The target is arsenate reductase.

Target sequence: MSPSVLFVCVKNGGKSQMAAGLMRAVVGDAVDVHSAGTAPGAAVNRLSAASLAEVGVDITGEVPKPIDPALLATVDRVVVLGAEADLDVPDGVRFERWITDEPSERGIEGIERMRLVRDDIAARVGALAVSLGVAGAR

Starting minibinder sequence: QRLSAAERARLLFDALRRFLESKKNGDPKAARAALEEFERRAIEFVEAERREAELAAFLRGESSDDQ

Co-folded model of the target and the binder:
């Protein structure tokens, strides 16, 4: 039985899509990976998609979507990215929040900003894969 | 050795790129080795950022308020 993870941010166009794409790329079928937004936007963030394309991960086919309450009730882990997403997590569901670096606070913008955000998320994805016991299984 | 945040990011990215390329190329030994390095670099990156954030907060006098 594969563990399951739901990545959540506000719009489900940037950080949660990047986390999900990187997780799928790192762990393959070892983890059942999902993403959603608390207030989903219209499309995947173009800079997020471009930053992942640089490492061969394609999220351009993804569509922002709301949280499925049935999924939320059954996943093994929920990861909320950012301080702004407000989510009531059911009792018994493991929950963590990732407050990633925000390079724009020091004047870094555009694709350079997104690369730093991507790398921060990738590190956390790698650590999560280890904690789920799927590291080295591949 | 003490690495800068930029150097840690570069090492992490290089390991991830090698893993994904080795997997795509069907080289499972190379892919496994790169994945192991990526995982090690990922843990080191997260730990180093935590230490630096704690030090920065301490130097500003912000270390104890956990809202």
């Amino acid at each position: 039985m594969s563990p399951s993870v739901l990545f959540v941010c506000v719009k489900n166009g940037g950080k949660s899509q990047m986390a999900a794409g990187l997780m799928r790329a790192v762990v393959g079928d070892a983890v059942d990976v999902h993403s959603a937004g608390t207030a989903p936007g219209a499309a995947v963030n173009r800079l997020s998609a471009a930053s992942l394309a640089e490492v061969g991960v394609d999220i351009t086919g993804e569509v922002p979507k709301p949280i499925d309450p049935a999924l939320l009730a059954t996943v093994d882990r929920v990861v909320v990215l950012g301080a702004e997403a407000d989510l009531d997590v059911p009792d018994g569901v493991r929950f963590e929040r990732w407050i990633t670096d925000e390079p724009s606070e020091r004047g870094i913008e555009g694709i350079e900003r997104m690369r730093l955000v991507r790398d921060d998320i990738a590190a956390r994805v790698g650590a999560l894969a280890v904690s789920l016991g799927v590291a080295g299984a591949r | 050795q003490r690495l800068s945040a930029a150097e840690r990011a570069r090492l992490l990215f290089d390991a991830l790129r090698r893993f994904l390329e080795s997997k795509k190329n069907g080289d499972p030994k190379a892919a496994r080795a790169a994945l192991e390095e990526f995982e090690r670099r990922a843990i080191e990156f997260v730990e180093a950022e935590r230490r630096e954030a704690e030090l920065a907060a301490f130097l500003r006098g912000e270390s104890s308020d956990d809202q």

Nothing here was measured: all structures and effects on binding are a model's predictions.

The first mutant, Leu20Phe, is predicted to bind far more weakly than the starting design. Leu20, on the binder's first helix, rests against the target's Ala25 and Val55, two small nonpolar residues that suit an aliphatic partner. With phenylalanine there, the model finds no reliable placement for the binder. The larger, more rigid ring may be awkward to seat in this particular sequence, though there are no trustworthy new contacts to confirm that. The starting sequence remains the working design.

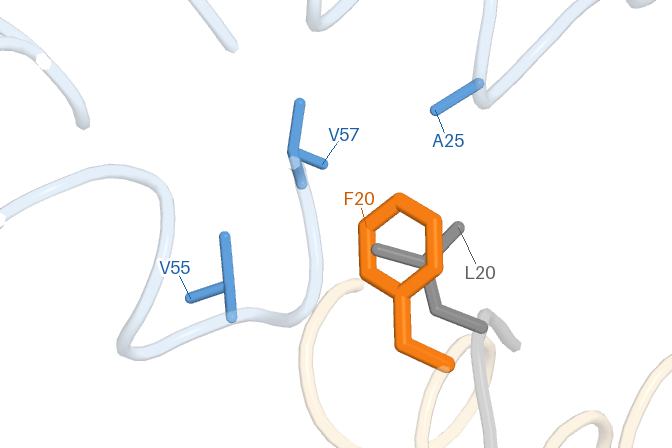
Leu20Phe, with the old side chain in gray, the new one in orange, and target residues Ala25, Val55 and Val57 in blue. These views use one predicted model apiece and draw its polar contacts as dashes; the description keeps to bonds found in a majority of the models.

Leu16Tyr, one turn earlier on the same helix, is predicted to be very harmful. The binder's Leu16 only grazes the target's Leu22 and Val26, yet the tyrosine mutant cannot be docked with any certainty. Light contact need not mean spare room, and a bulky ring with a polar hydroxyl probably fits this nonpolar spot poorly. Leu16 stays.

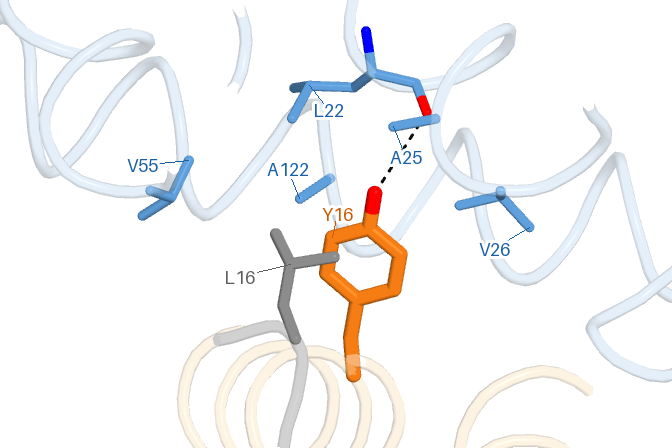
Leu16Tyr among target residues Leu22, Ala25, Val26, Val55 and Ala122.

With Ala42Tyr, the modelled interaction gets much weaker. Ala42, on the binder's second helix, lies against the target's Ala123 and Gly126. Alanine and glycine let two helices approach very closely, so a tyrosine here would likely hold them apart. The mutant has no dependable bound structure and is set aside.

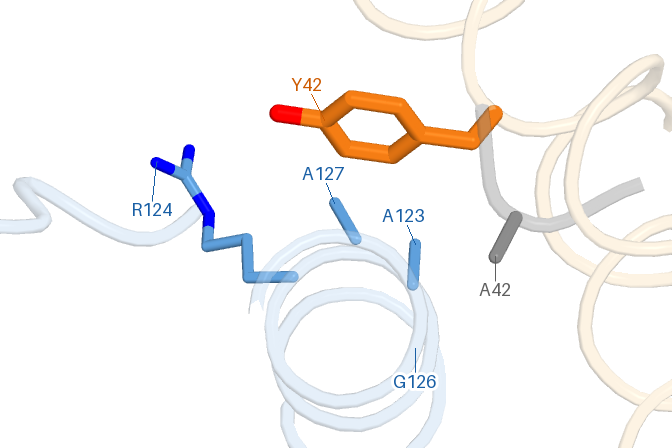
Ala42Tyr opposite target residues Ala123, Arg124, Gly126 and Ala127.

Next door, Ile43Phe is predicted to weaken binding greatly. The binder's Ile43 makes a hydrophobic contact with the target's Val130, one branched side chain against another. Once it becomes phenylalanine, the binder's position is uncertain. Both residues are hydrophobic, which suggests that size or shape is the trouble. The working design keeps its isoleucine.

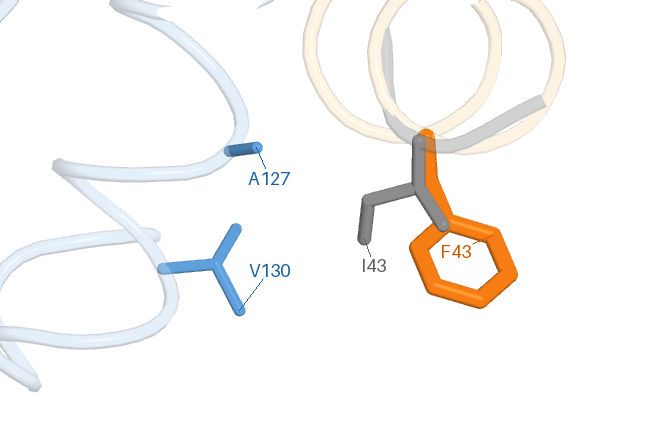
Ile43Phe, superimposed on the working design's bound position, near target residues Ala127 and Val130.

Shrinking the same residue, with Ile43Ala, is predicted to be very harmful. Again no convincing complex emerges, and alanine is probably too short to reach the target's Val130 as isoleucine does. Taken together, the larger and smaller replacements suggest that this position needs a mid-sized aliphatic side chain. Ile43 is retained.

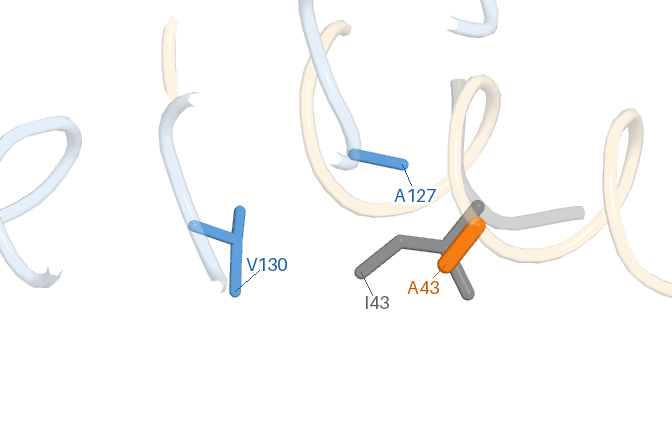
Ile43Ala beside target residues Ala127 and Val130.

The Glu39Leu mutant is predicted to bind more tightly. Glu39, on the binder's second helix, touches the target's Val130 and Ala135 and forms a hydrogen bond to the backbone of Gly136. Leucine gives up that bond, keeps the nonpolar contacts and also reaches the target's Gly126. Elsewhere, the binder's Phe13 meets the target's Glu54, while the binder's Phe45 parts from the target's Asp120. Added hydrophobic contact plausibly makes up for the hydrogen bond, although the gain may not be purely local. Leu39 enters the working design.

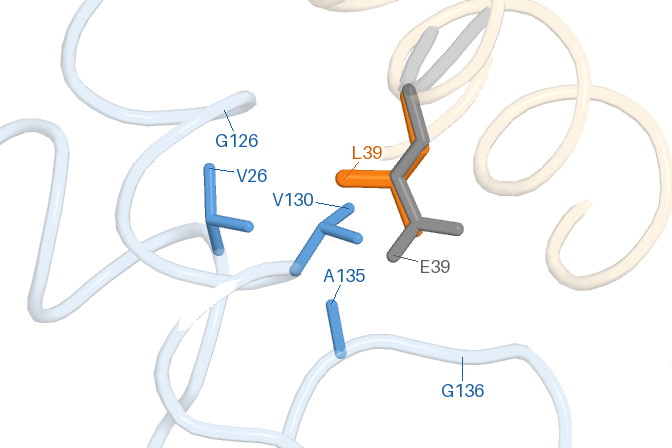
Glu39Leu with target residues Val26, Gly126, Val130, Ala135 and Gly136.

On this new background, Ala42Val makes the modelled interaction much weaker. The close fit of the binder's Ala42 against the target's Ala123 and Gly126 gives way to an ill-defined complex. Valine adds only two methyl groups, but it branches right beside the backbone, where space appears tight, and it is less comfortable in a helix than alanine. The mutation is dropped.

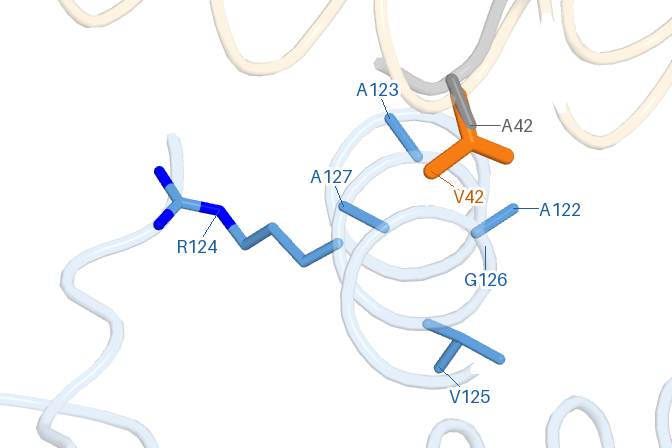
Ala42Val, overlaid on the working design's bound position, facing the target stretch from Ala122 to Ala127.

Leu12Pro, in the binder's first helix, is predicted to be helpful. In the working design Leu12 touches the target's Ala122 and Ala123, whereas proline touches only Ala123. The binder's Phe13 trades the target's Glu54 for Ala122, and the binder's Arg17 reaches the target's Val55, though it also nears the like-charged Arg118. The binder's Val46 loses contact with the target's Ala123. Proline usually strains a helix, so the benefit may come from removing leucine's bulk and letting its neighbours settle. Pro12 is carried forward.

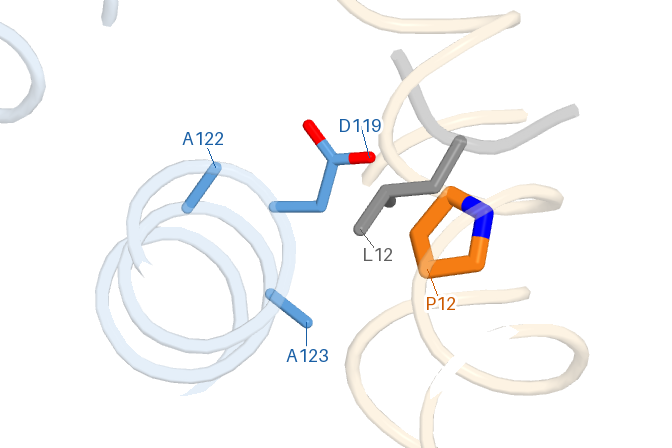
Leu12Pro next to target residues Asp119, Ala122 and Ala123.

Glu62Asp is predicted to be harmless, with binding about unchanged. This position is far along the binder's second helix, and neither acidic side chain makes lasting contact with the target. New hydrogen bonds do appear elsewhere, from the binder's Ser4 to the target's Arg106 and from the backbone of the binder's Ala6 to the target's Asp101, but they bring no evident advantage. The working design keeps Glu62.

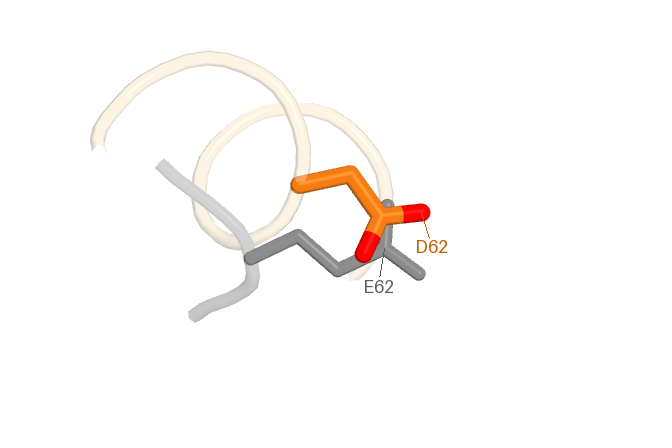
Glu62Asp, with no target residue near enough to be drawn.

With Pro12Ala, the modelled interaction gets stronger. Proline sits against the target's Ala123, and alanine only just brushes it, so direct contact does not explain the gain. Nearby, the binder's Arg10 now lies against the target's Asp119 and forms a salt bridge with it, despite approaching the target's positive Arg118. Alanine stays small while restoring the backbone NH that proline lacks, which may give a more regular helix that presents Arg10 better. The working design now carries Ala12 and Leu39.

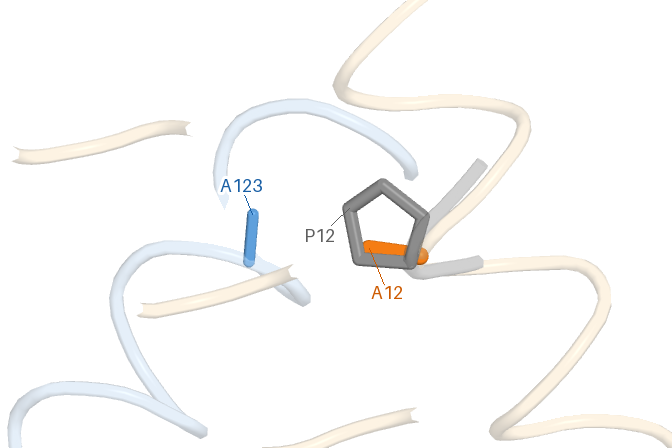
Pro12Ala beside target residue Ala123.

Phe45Tyr leaves predicted binding about where it was. Phe45, on the binder's second helix, lies across the target's Asp120, Ala123 and Arg124. Tyrosine keeps the first two and adds a hydrogen bond to Asp120, but the target's Arg124 loses both the ring contact and its salt bridge with the binder's Glu49. The gain and the losses may simply cancel, and Phe45 stays.

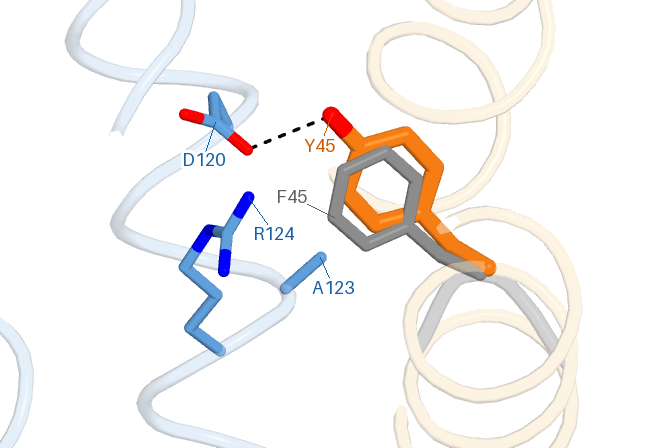
Phe45Tyr with target residues Asp120, Ala123 and Arg124.

The Phe19Gln mutant is predicted to bind far more weakly. In the working design, Phe19 on the first helix only skims the target's Ala25 and Val26, but with glutamine the model cannot settle on a bound arrangement. So light a contact hardly explains the size of the loss. The ring may shield this nonpolar patch or support the binder's own fold, and a flexible polar side chain would do either job poorly. Phe19 is kept.

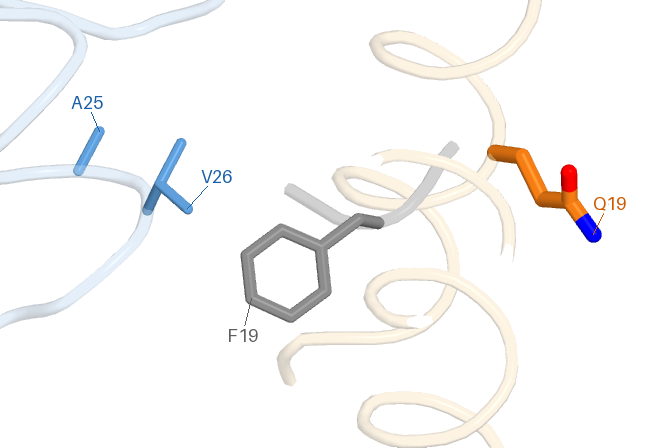
Phe19Gln, superimposed on the working design's bound position, near target residues Ala25 and Val26.

Ala42Ile is predicted to be very harmful. Here there is a complex to inspect, and isoleucine touches the target's Ala123 and Gly126 just as alanine does. The losses lie elsewhere: the binder's Arg10, Phe38 and Leu39 no longer press against the target's Asp119, Ala122 and Gly126, respectively. A new contact between the binder's Leu16 and the target's Val26 does not compensate. The larger side chain seems to act as a wedge, keeping its own contacts while loosening others. Ala42 remains.

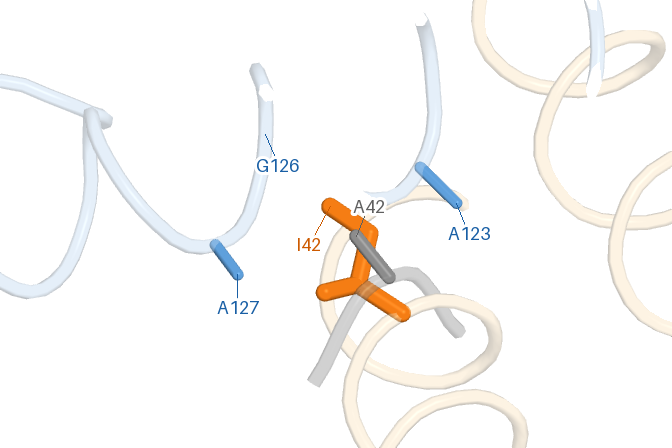
Ala42Ile facing target residues Ala123, Gly126 and Ala127.

Leu39Glu, which restores the starting residue, is predicted to be harmless. Glutamate keeps the target's Val130 and Ala135, loses Gly126 and regains the hydrogen bond to the Gly136 backbone. The binder's Ala12 and Ile43 settle against the target's Ala123 and Ala127, while the binder's Phe13 and Phe45 let go of the target's Ala122 and Asp120. Leucine's earlier advantage does not show now that position 12 is alanine, suggesting that it depends on the surrounding sequence. With nothing gained, the working design keeps Leu39.

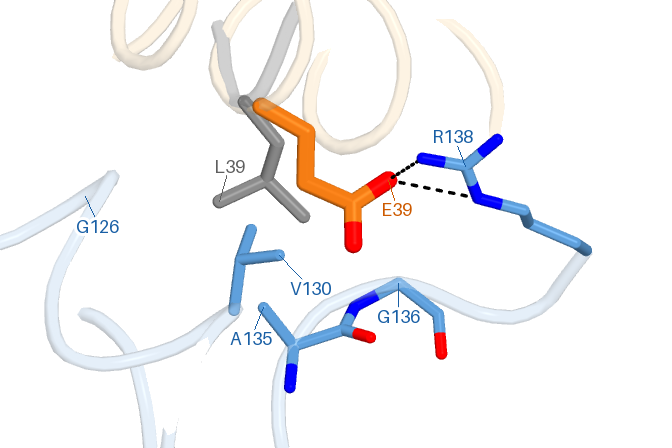
Leu39Glu among target residues Gly126, Val130, Ala135, Gly136 and Arg138.

With Phe13Leu, the modelled interaction holds about steady. Phe13, on the binder's first helix, spans the target's Val55, Arg118, Asp119 and Ala122. Leucine reaches all but Ala122, and the binder's Arg17 and Leu20 slip away from the target's Val55. A sizeable hydrophobic side chain appears to be enough here, aromatic or not. Phe13 stays in place.

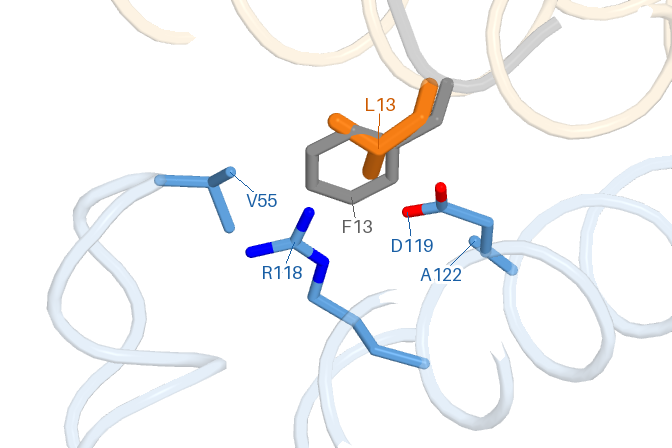
Phe13Leu with target residues Val55, Arg118, Asp119 and Ala122.

Ala42Tyr, now made alongside Ala12 and Leu39, is predicted to weaken binding severely. As before, replacing the methyl group that meets the target's Ala123 and Gly126 leaves no credible complex. Valine, isoleucine and tyrosine all fare badly here, which points to a lack of room between the helices. The working design is unchanged.

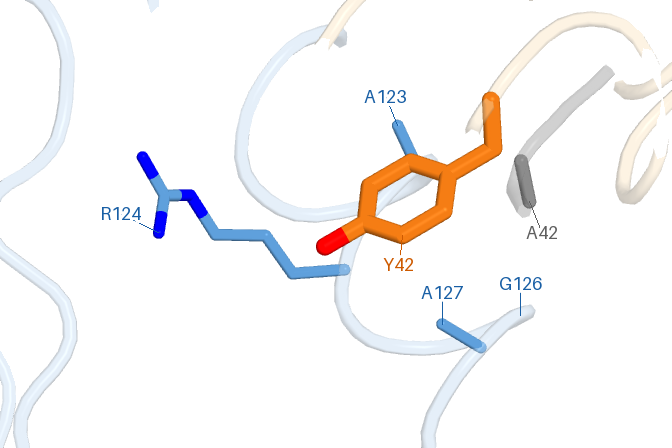
Ala42Tyr in the Ala12/Leu39 background, opposite target residues Ala123, Arg124, Gly126 and Ala127.

Leu20Phe, repeated on the same working design, is predicted to be harmless, with no clear gain. The binder's Leu20 here touches only the target's Val55, whereas phenylalanine also reaches Ala25 and Val57. This nonpolar patch can therefore hold a ring in the model, although the same mutation is predicted to be very harmful in the starting design. The two backgrounds differ at binder positions 12 and 39, and no mutant shows which difference brings the tolerance. Leu20 is retained.

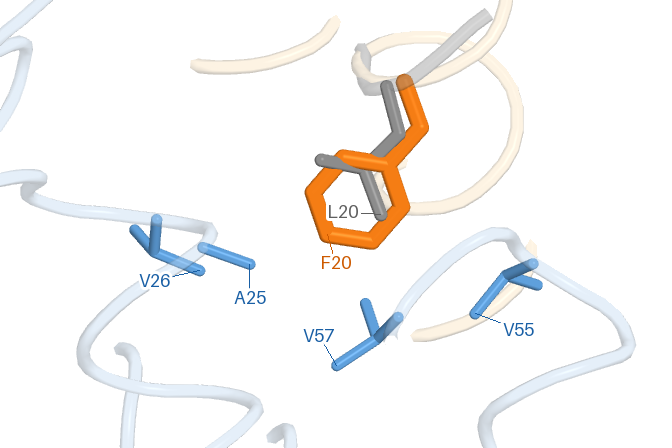
Leu20Phe in the Ala12/Leu39 background, with target residues Ala25, Val26, Val55 and Val57.

The best design overall is Leu12Ala/Glu39Leu, which is predicted to bind far more tightly than the starting design and has a confidently modelled interface.

Final sequence: QRLSAAERARLAFDALRRFLESKKNGDPKAARAALEEFLRRAIEFVEAERREAELAAFLRGESSDDQ

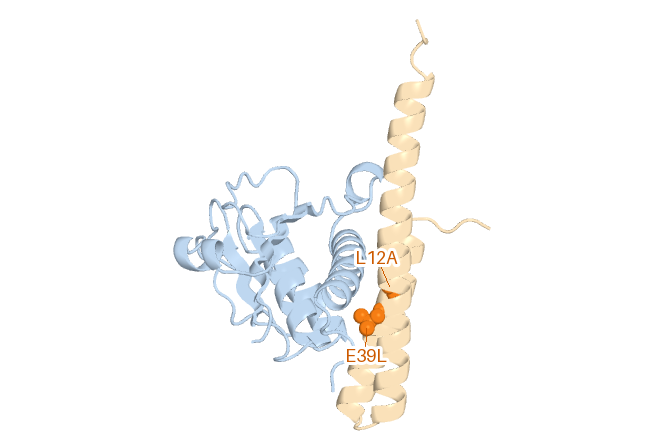
The whole final complex, with the target in pale blue, the binder in pale orange, and the side chains from Leu12Ala/Glu39Leu as orange spheres.

The predictions favor a binder that lays two helices, with a mostly hydrophobic face, against the target helix running from Arg118 to Val130 and the neighbouring patch around Val26 and Val55. The clearest preference is for a very small side chain, alanine, at binder position 42, opposite the target's Ala123 and Gly126. Larger binder residues surround it: Phe38 meets the target's Val26, Ala122 and Gly126, Leu39 and Ile43 cover its Val130, and Phe45 and Val46 lie along its Arg124. Position 43 favors isoleucine over both a ring and a methyl group, while 45 accepts tyrosine and 39 accepts glutamate when Ala12 is present.

On the binder's first helix, the predictions favor a small, helix-friendly residue at 12, phenylalanine or leucine at 13, and nonpolar side chains at 16, 19 and 20, with leucine the safer choice at 20. Salt bridges from the binder's Arg10 and Glu49 to the target's Asp119 and Arg124 border this face, though neither is tested by direct mutation. The changes to avoid, by these predictions, are added bulk at binder position 42, a large change of size at 43, tyrosine at 16, and a polar residue such as glutamine at 19.